Researcher: The target is a Type VI secretion protein from Burkholderia, or possibly one domain of it: MKGRSSLVVCLGLVLLGMSGCSSTSTSTSPTQSAARAAVDGARAAYAAGDYGRTIAILGRAREIDGADVDTQVAAHKLLAFSYCVTNRVATCRAEFSKILDLNPRFELSPAEKGHPIWGPAFETARRRHASAS

The starting binder is a nanobody, numbered sequentially rather than by an antibody scheme: QVQLQESGGGLVQAGGSLRLSCAASGTTSSIFYMGWYRQAPGKERELVAGITGGVRTNYADSVKSRFTISRDNAKNTVYLQMNSLKPEDTAVYYCAALLRRDIAKLYWGQGTQVTVSS

Predicted starting complex, target first:
Amino acid sequence: MKGRSSLVVCLGLVLLGMSGCSSTSTSTSPTQSAARAAVDGARAAYAAGDYGRTIAILGRAREIDGADVDTQVAAHKLLAFSYCVTNRVATCRAEFSKILDLNPRFELSPAEKGHPIWGPAFETARRRHASAS
Amino acid sequence: QVQLQESGGGLVQAGGSLRLSCAASGTTSSIFYMGWYRQAPGKERELVAGITGGVRTNYADSVKSRFTISRDNAKNTVYLQMNSLKPEDTAVYYCAALLRRDIAKLYWGQGTQVTVSS
């Protein structure tokens, strides 16, 4: 949440320099920061081919439930891919359904769409999500 | 590192036929999946046809009944027979593969141009 920066103008009292003045970028909550760290760790495990560890990291990271939508979608996408390639296709579809609940316009990238397991799994989830409206 | 080598592209008149081939080499892992994708100018790459486990096929609706995918498992080679070609089939055709050792990583060929003149 949050995403607004505030700039603080320091009045010129001397000296203390400006440095402290200003600006700041938008701060991120501790929950959001922890969620991003979990997703980053899971992404690294995924890139290393350790899909079991990817699932374990994200399954323990309760802070993801309180993170922004983009972070939650990234987490569920890593879970879906990991479940699909470890022979848990029904669970993979359930993760895609969670993504569609968060962002009904979500699409896989062109490089992802053609995959013979998670491509069809995503299309099934999308079709079921559309008919449950 | 696995390498995919496409061949068979070219220029053909509408109504004609072409046969694409793609050979996979450079790996000791068996091939789980091979497929053909295409990308026309200004469009996203799309699945044309795929074959999983050497037997299960899947086709884009726009090419069903006109295109046939087949695979020679002994040669790790996939073929795409394209019949009744239309100008809208004009695209760069890419071969892709998944190895059984890691079915999350799709490997791509460099592509072969197919041009269908009207």

Where does it sit?

Modeller: On the target's helical residues Y46, Y51, V85, P110, A111, I117 and W118, and loop residues G49, G114, H115 and P116. The nanobody reaches this site through CDR1, CDR3 and part of its framework. Every structure and effect here comes from a computer prediction of the interface, not a measurement.

Researcher: If we introduce F to L at position 32 and D to S at position 102, should the binder improve?

Modeller: No, expect no meaningful change. In CDR1, F32 rests against the target's I117, and in CDR3, D102 hydrogen-bonds to the target's Y51. Neither replacement keeps a stable contact. The pose shifts: the binder's E44 and A104 lose the target's P110 and V85, respectively, while its L106 gains G114. That rearrangement may offset the losses. The starting design remains the current lead.

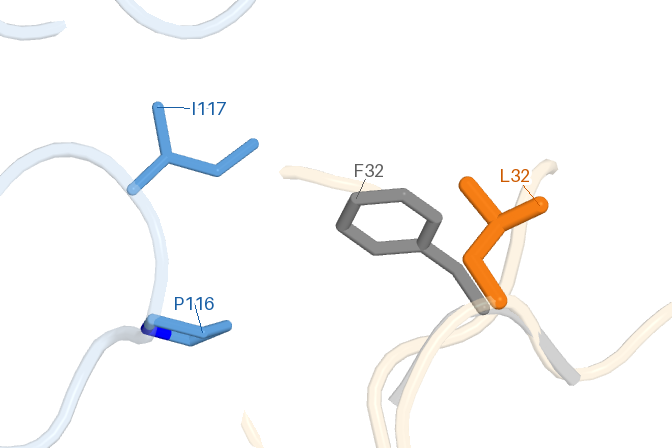
F to L at binder position 32 beside target P116 and I117, with the old side chain gray, the new one orange and target residues blue. In every panel, a dashed line is a polar contact in that particular model; some don't hold up in repeat predictions, and the text doesn't count them.

Researcher: Is binding gained or reduced with F to I at position 32 plus Y to I at position 33?

Modeller: Sharply reduced, by prediction. These CDR1 rings lie against the target's I117 and P116, and with two isoleucines no reliable pose emerges. Flat aromatic surface may matter here, but neither mutation can be blamed individually.

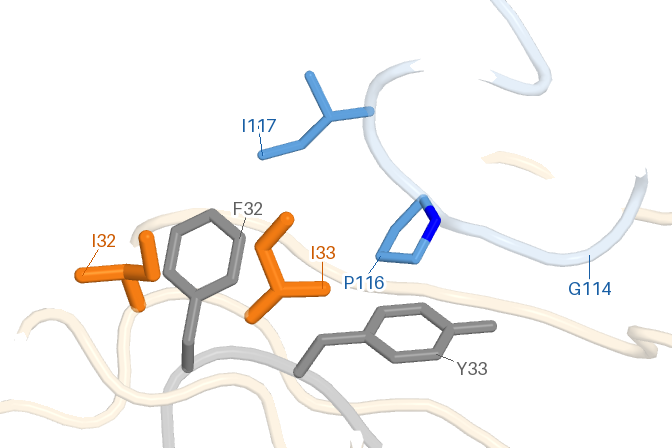
F to I at position 32 and Y to I at position 33, with target G114, P116 and I117.

Researcher: What would A to D at position 104 do to binding strength?

Modeller: Probably weaken it greatly. This CDR3 alanine nestles among the target's Y51, V85 and W118, and the mutant cannot be placed with confidence. Aspartate likely brings both extra bulk and a poorly solvated charge into a snug hydrophobic pocket.

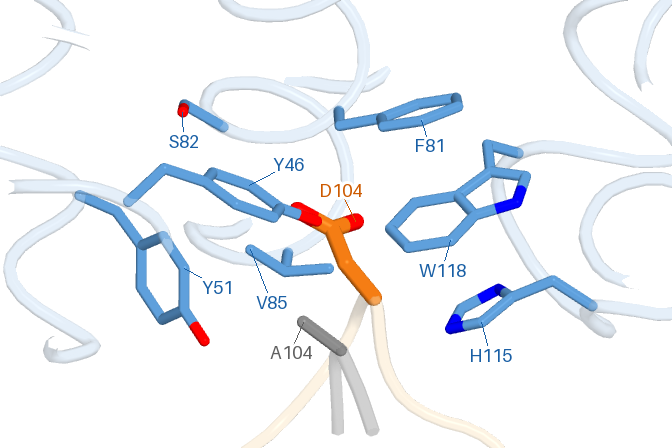
A to D at position 104, laid onto the earlier design's pose, with target Y51, V85, W118 and their neighbours.

Researcher: How does Y to K at position 33 affect recognition of the target?

Modeller: Recognition is predicted to suffer badly, with no dependable pose. Y33 lies against the target's P116, and aromatic faces pair well with proline rings. A flexible, charged lysine is presumably a poor substitute.

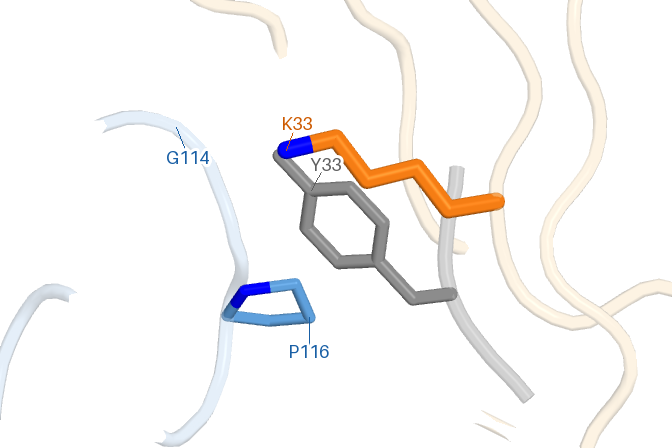
Y to K at position 33, with target G114 and P116.

Researcher: I to Q at position 103 with A to F at position 104: worth it?

Modeller: Probably not; predicted binding falls steeply and the pose becomes uncertain. In CDR3, I103 meets the target's V85 and hydrogen-bonds through its backbone to the target's H115. Glutamine makes that side chain polar, while phenylalanine may overfill alanine's pocket. Either could be responsible.

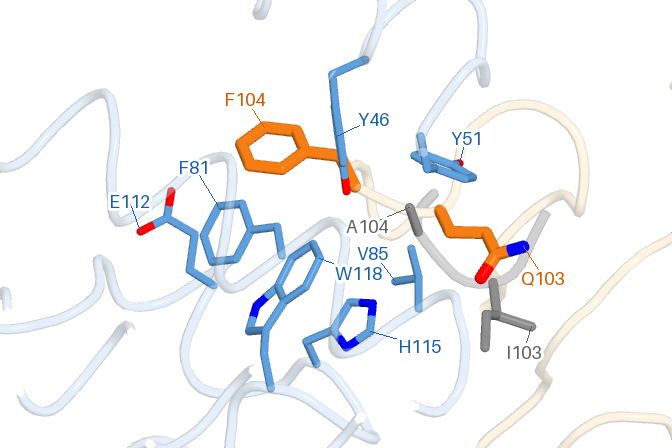
I to Q at position 103 and A to F at position 104, with nearby target residues including Y51, V85, H115 and W118.

Researcher: Should we expect an improvement from L to F at position 98?

Modeller: No, expect a large decline. This CDR3 leucine fits against the target's H115 and P116, whereas the mutant finds no convincing placement. Phenylalanine is also hydrophobic, so its size or shape is the likelier problem.

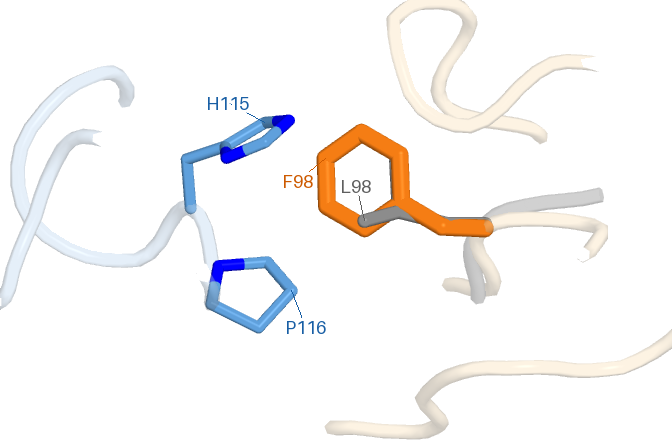
L to F at position 98, with target H115 and P116.

Researcher: Does D to L at position 102 gain or lose binding?

Modeller: It loses binding, in the prediction. Leucine cannot make aspartate's hydrogen bond to the target's Y51, and only grazes that residue and G49, which seems too little compensation. The starting design is still the current lead.

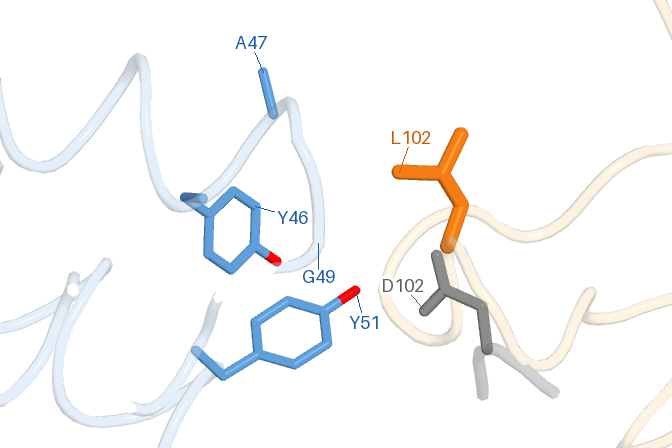
D to L at position 102, with target Y46, A47, G49 and Y51.

Researcher: What do you expect from T to S at position 52 together with I to L at position 103?

Modeller: Probably stronger binding. L103 keeps the contact with the target's V85 and the backbone hydrogen bond to H115, and also reaches I117. In CDR2, T52 only brushes the target's P116, and serine makes no lasting contact. Leucine's broader hydrophobic contact is a plausible cause, though neither mutation is assessed alone. Both carry forward into the current lead.

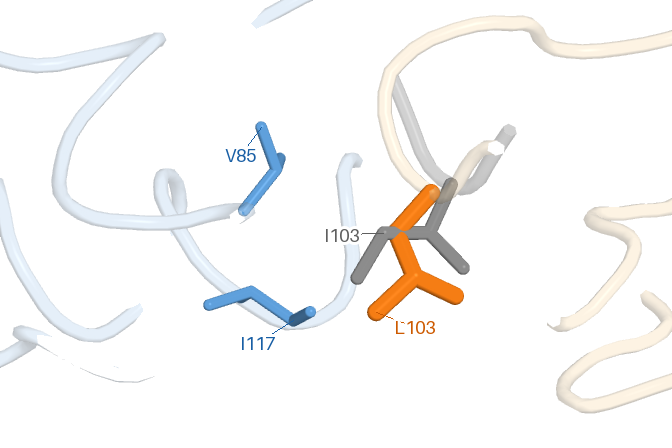
I to L at position 103, with target V85 and I117.

Researcher: What is the effect on recognition of F to W at position 32?

Modeller: Predicted recognition improves. Tryptophan rests on the target's I117 just as phenylalanine does, so no new partner explains the gain. Its larger ring may simply cover that hydrophobic side chain better. W32 joins the current lead.

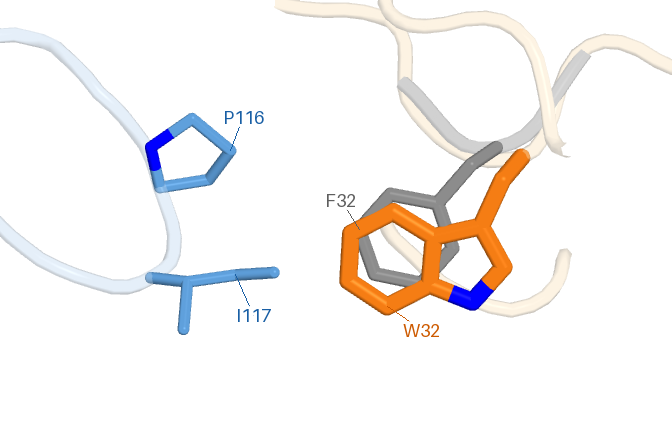
F to W at position 32, with target P116 and I117.

Researcher: Is Y to M at position 33 worth making?

Modeller: Probably not; a large drop in binding is predicted. Methionine still touches the target's P116, so the contacts alone don't explain it. Perhaps a flexible chain cannot match a flat ring against proline, even without a charge.

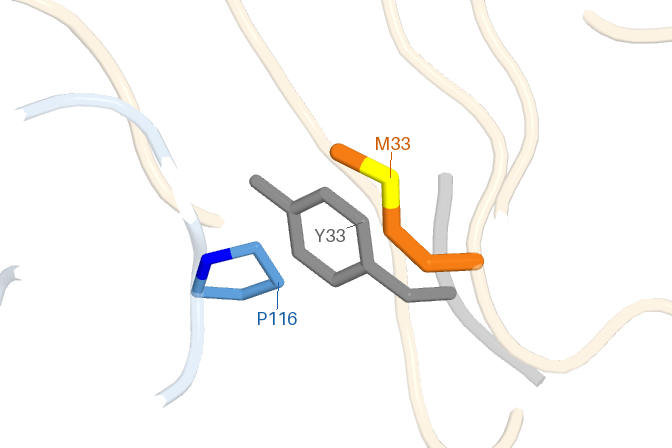
Y to M at position 33, with target P116.

Researcher: If we introduce Y to R at position 33, should the binder improve?

Modeller: No, expect a steep decline. Arginine also keeps contact with the target's P116, but the binder's L98 loses the target's H115. Taken with lysine and methionine, this suggests that tyrosine's shape matters, beyond merely reaching the proline.

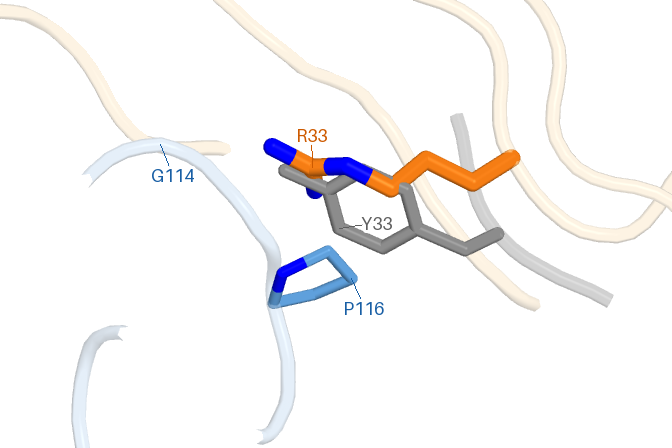
Y to R at position 33, with target G114 and P116.

Researcher: Is binding gained or reduced with A to Y at position 104?

Modeller: Heavily reduced, the prediction says, and no trustworthy pose remains. Alanine's methyl group already touches the target's Y51, V85 and W118. Aspartate, phenylalanine and tyrosine are all larger, so lack of room is the simplest shared explanation.

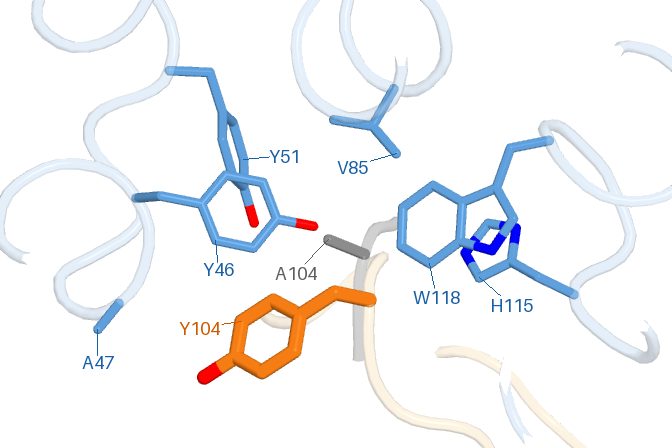
A to Y at position 104, with surrounding target residues including Y51, V85 and W118.

Researcher: What would D to E at position 102 do to binding strength?

Modeller: Probably weaken it substantially. In the current lead, D102 both hydrogen-bonds to the target's Y51 and leans against it. Glutamate keeps the charge but holds no persistent contact, perhaps because its extra carbon misplaces the carboxylate.

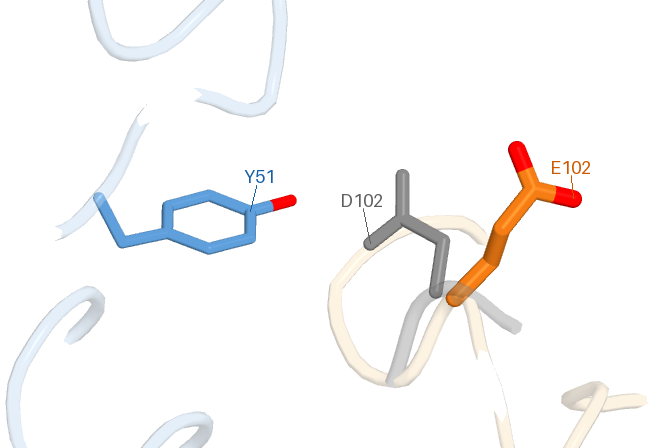
D to E at position 102, with target Y51.

Researcher: How does recognition respond to L to Y at position 106?

Modeller: It is predicted to improve. This CDR3 leucine only skims the target's G114, H115 and P116, whereas tyrosine settles against H115. The binder's W32 also gains the target's P116, although its E44 loses a salt bridge to the target's K113. The added ring contacts apparently outweigh that loss. Y106 enters the current lead.

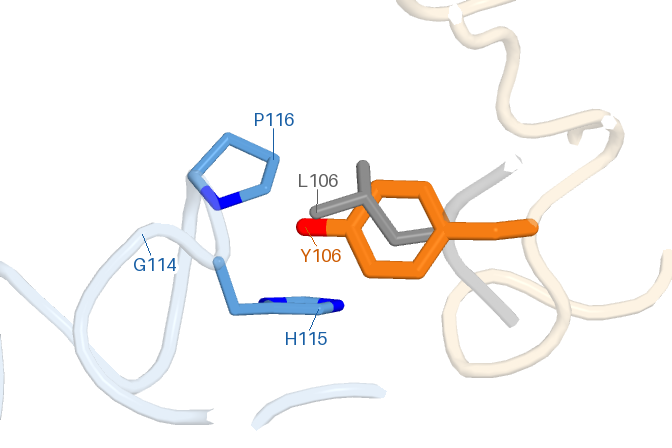
L to Y at position 106, with target G114, H115 and P116.

Researcher: With Y106 in place, is D to E at position 102 worth it?

Modeller: Probably not; predicted binding again falls sharply. Glutamate loses both the hydrogen bond and the close fit to the target's Y51. Getting the same result in two backgrounds suggests that the acid's length matters.

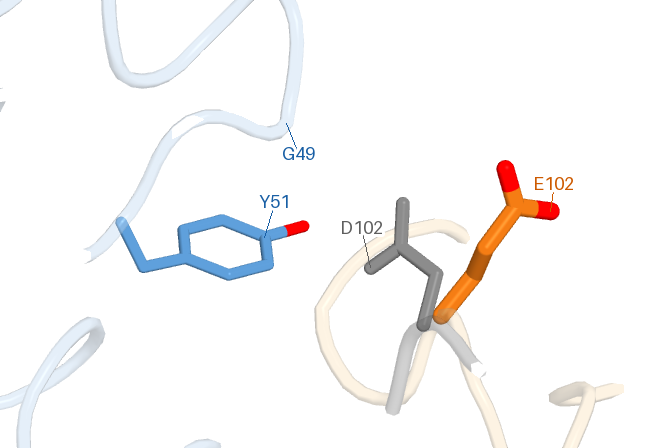
D to E at position 102, with target G49 and Y51.

Researcher: Should N to L at position 58 plus Y to N at position 106 improve the binder?

Modeller: No, expect a major decline. Position 58, in CDR2, has no consistent target contact either way. N106 gives up tyrosine's contact with the target's H115, and the pose moves. Losing that ring is the more obvious suspect, but an indirect effect of L58 cannot be excluded.

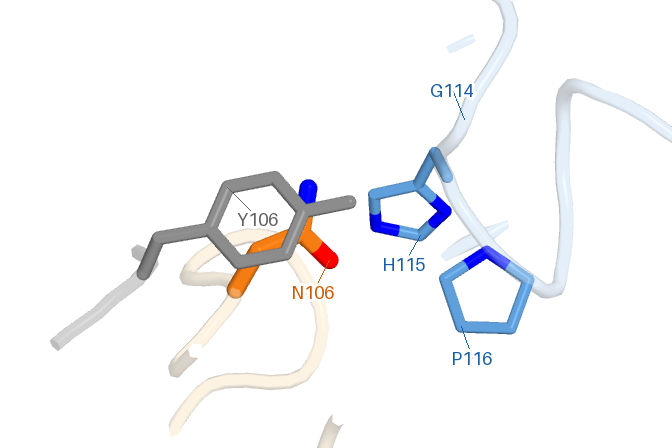
Y to N at position 106, with target G114, H115 and P116.

Researcher: Which design is best overall?

Modeller: The one carrying W32, S52, L103 and Y106. It has a confidently modelled interface and is predicted to bind far better than the start: QVQLQESGGGLVQAGGSLRLSCAASGTTSSIWYMGWYRQAPGKERELVAGISGGVRTNYADSVKSRFTISRDNAKNTVYLQMNSLKPEDTAVYYCAALLRRDLAKYYWGQGTQVTVSS

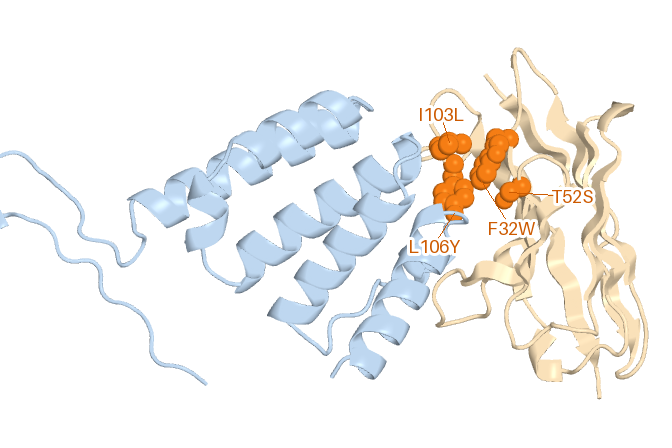
The whole final complex, with the target pale blue, the binder pale orange and side chains that differ from the start as orange spheres.

Researcher: So what does this target want from a binder?

Modeller: The predictions favor aromatic rings around the target's H115, P116 and I117: binder W32 on P116 and I117, Y33 on P116, and Y106 on H115. They favor leucine at 98 against H115 and P116, and leucine at 103 bridging V85 and I117, though that arrives together with S52. A104 suits the pocket between the target's Y51, V85 and W118, and D102 supplies a hydrogen bond to Y51.

In the framework, Y37 hydrogen-bonds to the target's G114 backbone, L47 lies against G114 and E44 touches P110, but no mutant tests these positions.

The predictions argue against flexible chains in place of Y33, phenylalanine at 98, larger residues at 104, and glutamate or leucine at 102. Serine at 102 appears tolerable only as part of a double mutant with a shifted pose.